Side-chain replacements in an antibody Fv directed at a PepSY domain protein

The target is a PepSY domain-containing protein from Bacillota, and the sequence used here may represent a single domain of it. The site of interest spans helical segments, a connecting loop and neighbouring strands, and presents a mixture of aromatic, aliphatic and charged side chains.

Target sequence: MICPFCNLWDGYWRQYRINTETAIQNALQRVPGQVLRVEMDVEDGLLVYEIHIRTTNGMVYEVTIDANTGEILEVDRQDD

Starting antibody Fv: VH: QITLKESGPTLVKPTQTLTLTCTFSGFSLSTVPGLDSWIRQPPGKALEWLASIFFKRDKFYNPSLKSRLTVTKDTSKNQVVLTMTNMDPVDTATYYCARADRGYFAYWGQGTLVTVSS VL: DIQMTQSPSSLSTSVGDRVTITCRASQDISYYLAWYQQKPGKAPKLLIYDADSLESGVASRFSGSGSGTDFTFTISSLQPEDVATYFCQQRYDLPLTFGQGTKLEIK

This is the structural model for those sequences.
């Protein structure tokens, strides 16, 4: 859990190696569709991208990508 | 085409507060993460990082100037704003807004020269 | 604060020459270093990131190397349009800090 009074990036800034464009391309390669938004967060001690993609059948997926390596860590379907 | 543009006064008097606005075009601040920053360059001198706001609202300030600086972001206007209090002639510099990906600044405004004199 | 020290402070050389500029960090910054070009009256332009990675759209005659505390920027064959000030920047820790720059001129 991130400290509410700490800057989110103090301990994780050094992990940040993969740019947003690369993260988006990696996510789209796994889940083709339209990117709705890109967020960054810390999950399980890792700085990650959270990329939300709408597929052609209208389903929305969240693709979690390691900001250091560019690896896809998780693909979750979102229920809205 | 992603562009950044600084706006604000070019002449301020000592003790006044400087407010600079950076307006982003070609993308939305609400949907693309990045480190949006203010950096100044006194004439003939090195660049000095002043403040940054990352993504939604995480803020970072140069400790040597922290008491004088406030950075805010208004995503509805696609703007980042710097406020710097108690201006002094030594603060005369070109002020840039810039956007970093991974802490490296690939996008810069053209800069605005701010002169502080009586 | 991490101090970034460049050398030389200025350099005058001929078109076609190899140019080498160094940057030294006051502590180990791993590879978290960038190089910028700045022409008079213009904003800086990012050339090299992560010590040795070429930014998209940047000419291949520009390169970088090093890690830890000692970093080198190289122009393999100087062109007339390369007249500028070059400086390094670390992003290992806050505050982000920049070198004082190396002014490059043609003889």
């Amino acid at each position: 859990m991130i400290c509410p009074f700490c800057n989110l990036w103090d301990g994780y800034w050094r992990q940040y190696r993969i740019n947003t464009e690369t993260a988006i391309q990696n996510a789209l390669q796994r889940v083709p569709g339209q990117v709705l938004r890109v967020e960054m967060d810390v999950e399980d001690g890792l700085l990650v991208y959270e990329i939300h993609i709408r597929t052609t059948n209208g389903m929305v997926y969240e693709v979690t990508i390691d900001a250091n390596t560019g690896e896809i860590l998780e693909v979750d379907r979102q229920d809205d | 085409q992603i562009t950044l543009k600084e706006s604000g006064p070019t002449l301020v008097k000592p003790t006044q507060t400087l407010t600079l606005t950076c307006t982003f075009s070609g993308f939305s601040l609400s949907t693309v993460p990045g480190l949006d920053s203010w950096i100044r360059q006194p004439p003939g001198k090195a660049l000095e990082w002043l403040a940054s706001i990352f993504f939604k609202r995480d803020k970072f300030y140069n400790p040597s100037l922290k008491s004088r600086l406030t950075v805010t972001k208004d995503t509805s206007k696609n703007q980042v704003v710097l406020t710097m209090t108690n201006m002094d002639p030594v603060d005369t510099a070109t002020y840039y807004c810039a956007r970093a990906d991974r802490g490296y600044f690939a996008y810069w405004g053209q800069g605005t020269l701010v002169t502080v004199s009586s | 604060d991490i101090q970034m020290t460049q050398s030389p402070s200025s350099l005058s050389t001929s078109v076609g020459d190899r140019v080498t500029i160094t940057c030294r960090a006051s502590q180990d910054i791993s590879y978290y270093l960038a190089w910028y070009q700045q022409k008079p009256g213009k904003a800086p332009k990012l050339l090299i990131y992560d010590a040795d990675s070429l930014e998209s759209g940047v000419a291949s005659r520009f390169s970088g190397s090093g890690s830890g505390t000692d970093f080198t920027f190289t122009i393999s064959s100087l062109q007339p349009e390369d007249v500028a000030t070059y400086f390094c920047q670390q992003r290992y820790d806050l505050p982000l800090t920049f070198g004082q720059g190396t002014k490059l001129e043609i003889k």

Residues are numbered sequentially along each chain shown, rather than by an antibody convention. Every structure and every conclusion about binding below is a computational prediction, with no measurement behind it. Each mutant is built on and compared with the best design so far, called the parent.

In the starting model, the heavy-chain loops CDR-H1 and CDR-H2 lie against hydrophobic target residues, including W9, W13, V38 and M40. CDR-H3 follows the target from Y16 to T20, while the light chain gathers around target R14 and R17.

The first mutant combines heavy-chain L35->P and F60->Y, which our model estimates to diminish binding. In the parent, heavy-chain L35 rests against target W13, and heavy-chain F60 against target N7 and W9. Proline constrains the backbone and tyrosine adds a hydroxyl, but the mutant cannot be placed reliably on the target, and neither replacement can be blamed individually.

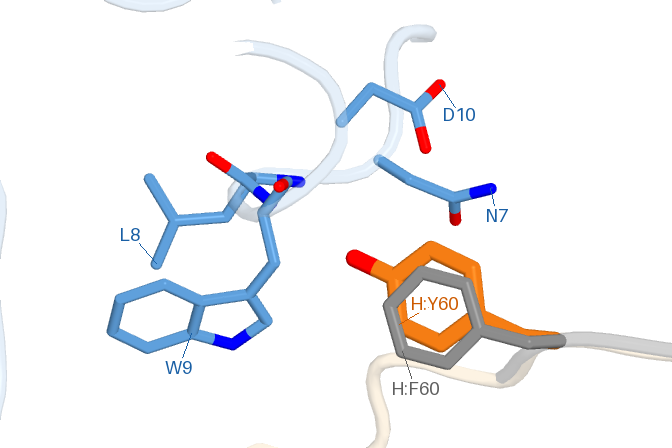
Heavy-chain F60->Y, laid onto the parent's pose near target N7, L8, W9 and D10, with the old side chain gray, the new one orange and the target's residues blue. The close-ups each come from a single predicted structure, whose polar contacts are dashed; the text follows the consensus of the predictions, so the two can differ.

When heavy-chain D101->Y is applied with light-chain Y32->W and R91->N, contact with the target should weaken. All three original residues make hydrogen bonds: heavy-chain D101 to target Y16 and the T20 backbone, light-chain Y32 to the backbone of target R14, and light-chain R91 to that of target W13 and Y16. Disturbing so much of this polar network at once may be the cause, although no dependable pose emerges to confirm it.

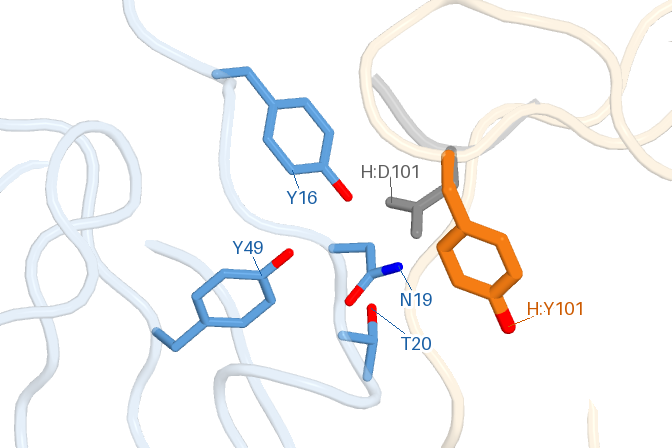
Heavy-chain D101->Y, laid onto the parent's pose beside target Y16, N19, T20 and Y49.

Relative to the parent, heavy-chain F55->Y seems to leave predicted complex formation unaffected. The CDR-H2 phenylalanine only grazes target M40, whereas the tyrosine leans on target E39. The new contact brings no evident advantage, and the parent is retained.

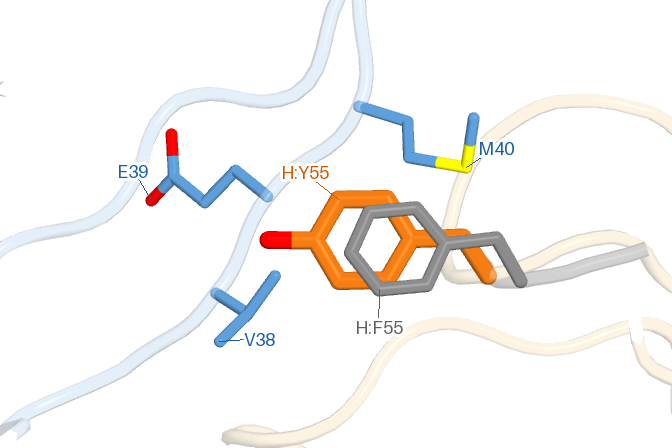
Heavy-chain F55->Y with target V38, E39 and M40.

Our model estimates that heavy-chain F60->L together with light-chain R91->N does not appreciably change binding. The leucine keeps target W9 but gives up target N7. The asparagine bonds through its own backbone to target W13, replacing the arginine's bonds to the target backbone at W13 and Y16. Elsewhere, hydrogen bonds to target R17 and the salt bridge from light-chain D93 to target R14 disappear, while light-chain D50 gains a salt bridge to target R17 and some new packing appears. Gains and losses plausibly cancel, and neither replacement is kept.

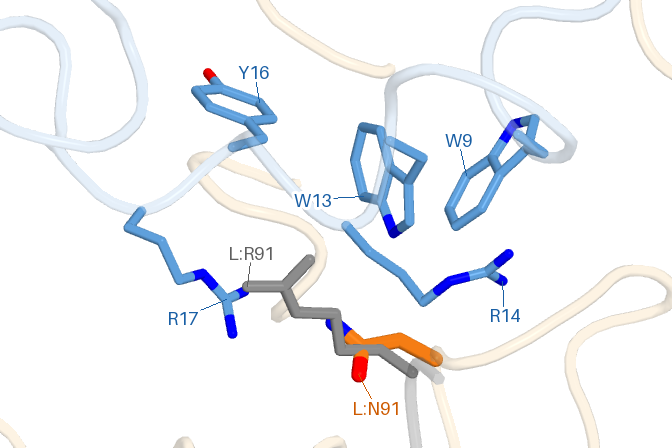
Light-chain R91->N among target W9, W13, R14, Y16 and R17.

With heavy-chain F55->V, binding is expected to persist essentially unchanged. Valine makes no lasting contact, but the ring it replaces only brushes target M40, so in this pose there appears to be little to lose. The starting design remains the parent.

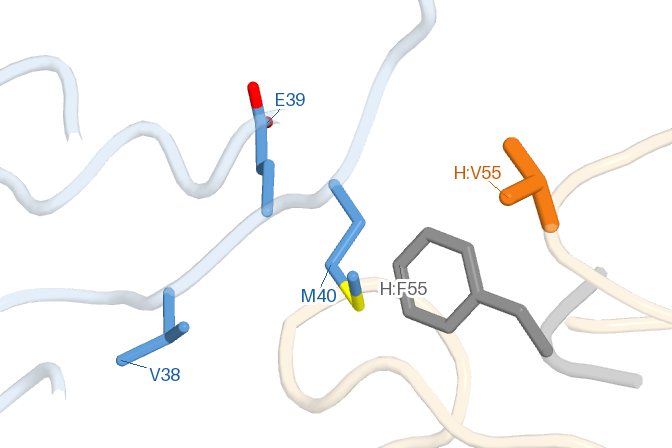
Heavy-chain F55->V with target V38, E39 and M40.

Relative to the parent, heavy-chain P33->V with light-chain L94->G is predicted to favor complex formation. The CDR-H1 proline lies against target V38 and M40; the valine contacts target M40 and Y49 and forms a backbone-to-backbone hydrogen bond with target V38. Unlike proline, valine has an amide hydrogen and a less restricted backbone, which may help it pair with a strand. In CDR-L3, the glycine lightly touches target W9, where leucine has no stable contact. Light-chain R91 takes up packing on target W13 as heavy-chain F54 leaves it, and light-chain D93 loses its salt bridge. The credit cannot be divided, and both replacements pass into the new parent.

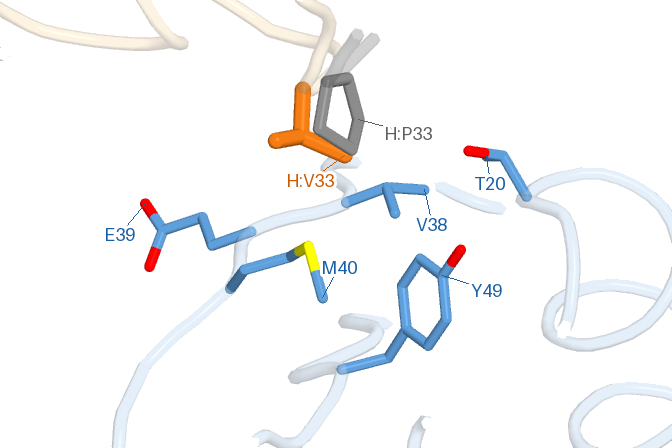
Heavy-chain P33->V with target T20, V38, E39, M40 and Y49.

Heavy-chain F54->W, D58->L and F105->L together diminish binding in our model's estimate. The pose shifts, with the tryptophan keeping target Y16 and M40 but exchanging target F5 and L8 for L47. Heavy-chain position 58 goes from resting on target F5 to skimming target L8, and heavy-chain position 105 is unengaged in both forms. Although salt bridges form to target D41 and R17, heavy-chain D101 loses its hold on target Y16, N19 and T20, which may outweigh them. The mutant is set aside.

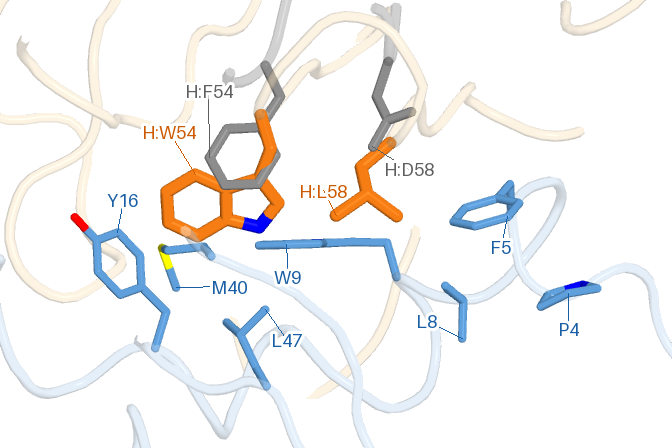
Heavy-chain F54->W and D58->L with target residues including F5, L8, Y16, M40 and L47.

When heavy-chain V33->I is applied, predicted binding weakens sharply. The parent's valine bonds to the backbone of target V38 and fits against target M40 and Y49, whereas the mutant has no credible pose. Isoleucine is only one methylene larger, which suggests that space here is tight.

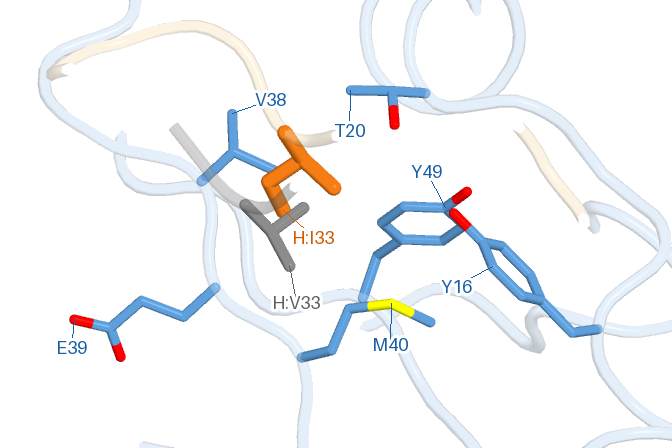
Heavy-chain V33->I with target residues including T20, V38, M40 and Y49.

Compared with the parent, heavy-chain V33->R is predicted to strongly disfavor complex formation. Again the binder cannot be placed with confidence. A long, charged side chain probably suits the largely hydrophobic surface of target V38, M40 and Y49 poorly, in keeping with the size limit that isoleucine implies. Valine stays.

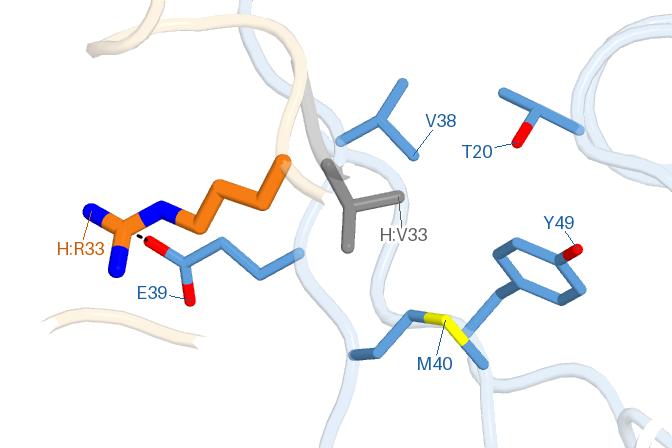
Heavy-chain V33->R with target T20, V38, E39, M40 and Y49.

Our model estimates that heavy-chain D58->F diminishes binding. The ring keeps the aspartate's contact with target F5 and adds target C3. In CDR-H3, however, heavy-chain D101 loses its hydrogen bond to target Y16, and heavy-chain R102 leaves target I18. Extra packing near the target's amino terminus apparently fails to repay these losses, even with a new backbone bond from heavy-chain V33 to target T20, and the aspartate is retained.

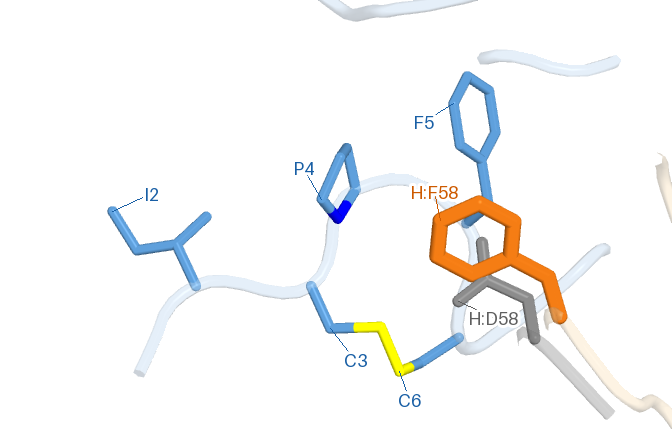
Heavy-chain D58->F with target I2, C3, P4, F5 and C6.

When heavy-chain L35->D and F55->R are combined, contact with the target is expected to weaken greatly. In the parent, the leucine just reaches target W13 and the phenylalanine lies against target E39; the mutant yields no trustworthy pose. Arginine could in principle pair with that glutamate, while a carboxylate beside tryptophan could be costly to desolvate, but the two effects are not separated. Neither replacement is carried forward.

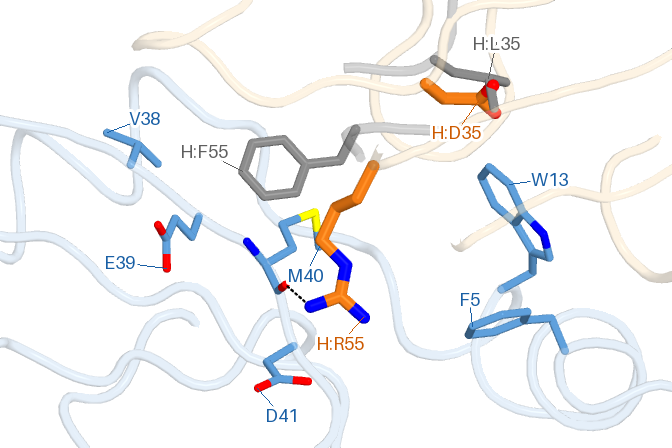
Heavy-chain L35->D and F55->R with target residues including W13, E39, M40 and D41.

Relative to the parent, heavy-chain F54->W and F60->L with light-chain Y32->N seem to favor complex formation in the model. The tryptophan retains target L8, Y16 and M40 while releasing target F5, and the leucine preserves packing on target L8 and W9. The asparagine gives up the tyrosine's contacts with target R14, and heavy-chain R102 gains a hydrogen bond to the backbone of target Y16. The broader indole may cover the hydrophobic surface better, but the contacts do not clearly explain the gain, and both heavy-chain replacements have appeared in earlier combinations without benefit. All three enter the new parent.

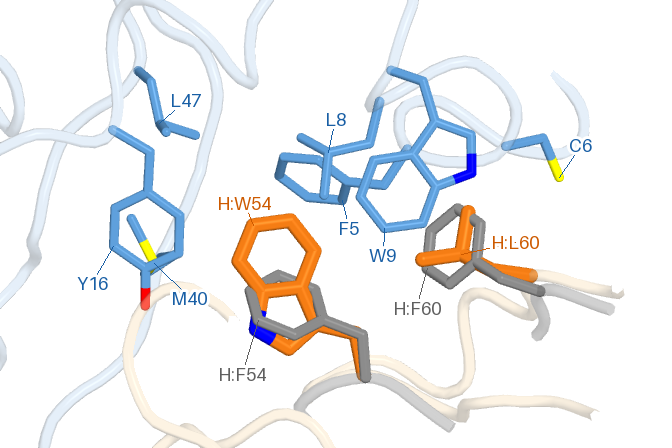
Heavy-chain F54->W and F60->L with target residues including F5, L8, W9, Y16 and M40.

Our model estimates that heavy-chain L35->P, now on its own, boosts binding. Where leucine only grazes target W13, proline sits against both target W13 and Y16, consistent with the tendency of its ring to stack on aromatic faces. The pose shifts: CDR-H1 gives up its backbone pairing with target V38, heavy-chain V33 bonds through its backbone to target T20, and heavy-chain W54 reaches target Y12. This mutant becomes the parent. The same proline is present in the unfavorable first mutant, so that result may reflect either its companion replacement or the different background.

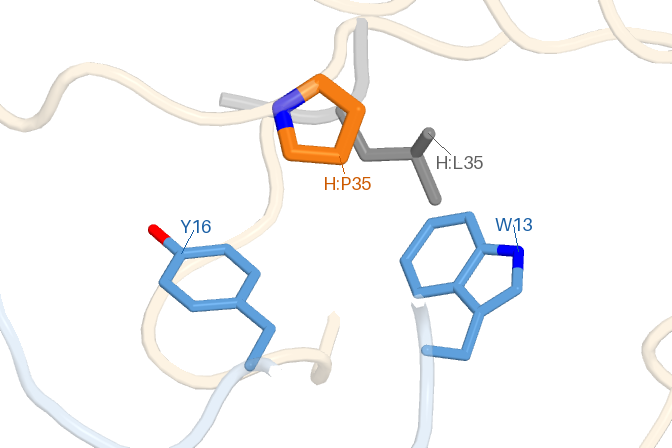
Heavy-chain L35->P with target W13 and Y16, the old binder laid onto the new pose.

When heavy-chain V32->P is applied, modelled binding stays much as before. Both residues make only glancing contact with target Y16 and T20. Heavy-chain G34 gains a backbone hydrogen bond to target Y16 while heavy-chain V33 loses target T20 and Y49, an apparently even exchange that leaves the parent in place.

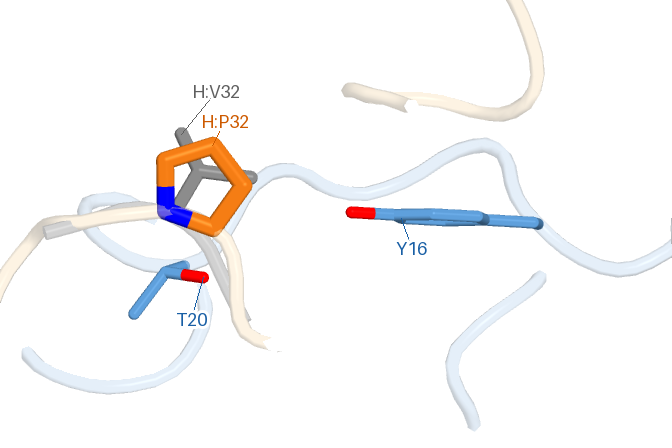
Heavy-chain V32->P with target Y16 and T20.

Against the same parent, heavy-chain F105->L seems to leave predicted complex formation unaffected. In the current pose the phenylalanine touches target W13, a contact that leucine does not sustain, and light-chain N32 also slips away from target R14. Several other binder residues surround target W13, which may make this ring dispensable. The replacement is not adopted.

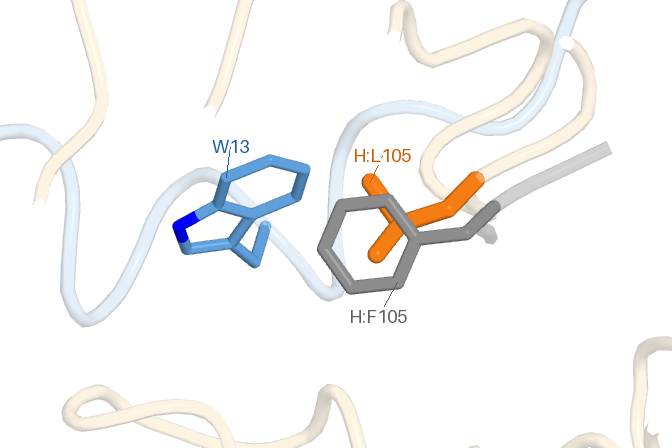
Heavy-chain F105->L with target W13.

Our model estimates that heavy-chain P35->S with K56->G greatly diminishes binding. Serine loses the proline's packing on target W13 and Y16, while neither lysine nor glycine steadily engages the target. The pose moves, with CDR-H2 picking up target F5 and L8, heavy-chain W54 leaving target Y12 and L47, and heavy-chain V33 losing its bond to target T20. Removal of the proline ring is a likely cause, although glycine could also loosen CDR-H2. The parent stands.

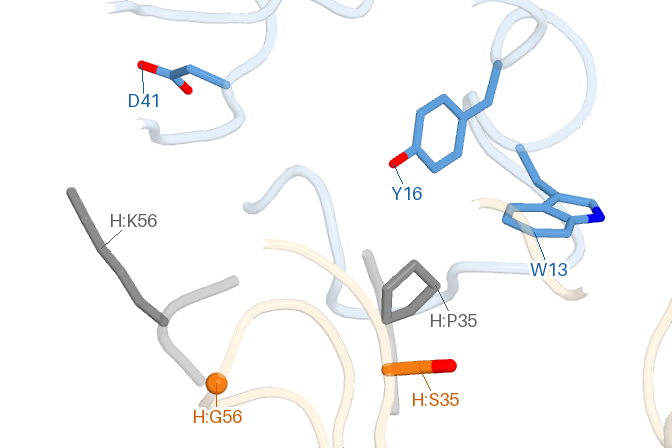
Heavy-chain P35->S and K56->G with target W13, Y16 and D41.

When heavy-chain W54->F and G103->S are applied with light-chain R91->N, predicted binding weakens markedly. The tryptophan spans target W9, Y12, W13, Y16 and L47, of which phenylalanine keeps only Y12. Serine trades the glycine's backbone bond with target Y16 for hydrogen bonds and packing at target W13. Asparagine still touches target W13 but lacks the arginine's bonds to the target backbone. Heavy-chain A100 also loses its bond to target Y16, so a collective retreat from that tyrosine may explain the decline. None of the three is kept.

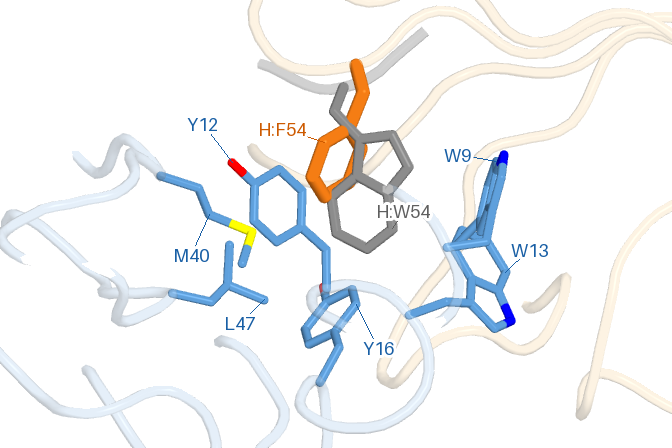
Heavy-chain W54->F with target W9, Y12, W13, Y16, M40 and L47.

The best design overall therefore carries heavy-chain P33->V, L35->P, F54->W and F60->L, with light-chain Y32->N and L94->G. It is predicted to bind far better than the starting Fv, although its interface is modelled with only moderate confidence.

Final design: VH: QITLKESGPTLVKPTQTLTLTCTFSGFSLSTVVGPDSWIRQPPGKALEWLASIWFKRDKLYNPSLKSRLTVTKDTSKNQVVLTMTNMDPVDTATYYCARADRGYFAYWGQGTLVTVSS VL: DIQMTQSPSSLSTSVGDRVTITCRASQDISYNLAWYQQKPGKAPKLLIYDADSLESGVASRFSGSGSGTDFTFTISSLQPEDVATYFCQQRYDGPLTFGQGTKLEIK

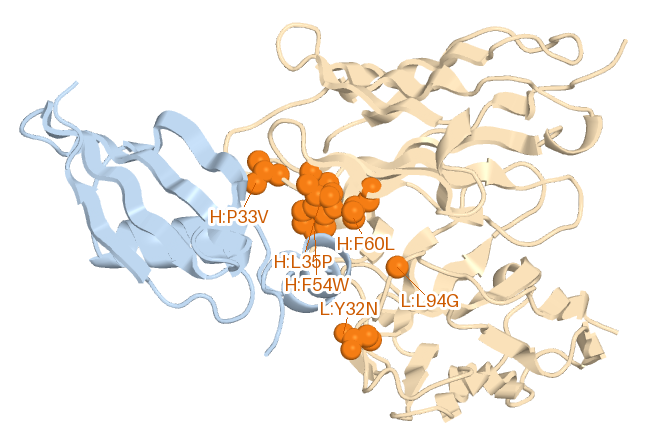
The whole final complex, with the target pale blue, the binder pale orange and the side chains that differ from the start as orange spheres.

The predictions favor a binder that covers the target's aromatic cluster of W9, Y12, W13 and Y16 with closely fitting hydrophobic groups. In the heavy chain, this means a broad tryptophan at 54, a compact proline at 35 and a small valine at 33, the last lying against neighbouring target V38 and Y49. Heavy-chain F55 and L60 extend the cover over target W9, and in the final pose the former also reaches the target strand from M40 to V42. Beside this patch, the favored contacts are largely polar. Heavy-chain A100, R102 and G103 offer backbone hydrogen bonds to target Y16, the long side chain of light-chain R91 reaches the target backbone, and light-chain Y31, N32 and D50 meet target R17 with hydrogen bonds and a complementary charge.

The predictions disfavor isoleucine or arginine at heavy-chain 33 and phenylalanine at heavy-chain 58. They also disfavor the combinations that put a polar residue at heavy-chain 35, shrink heavy-chain W54, or disturb several hydrogen bonds around target Y16 at once. An added contact or salt bridge does not by itself ensure better predicted binding, and a replacement that fares poorly in one combination can still be favored in another.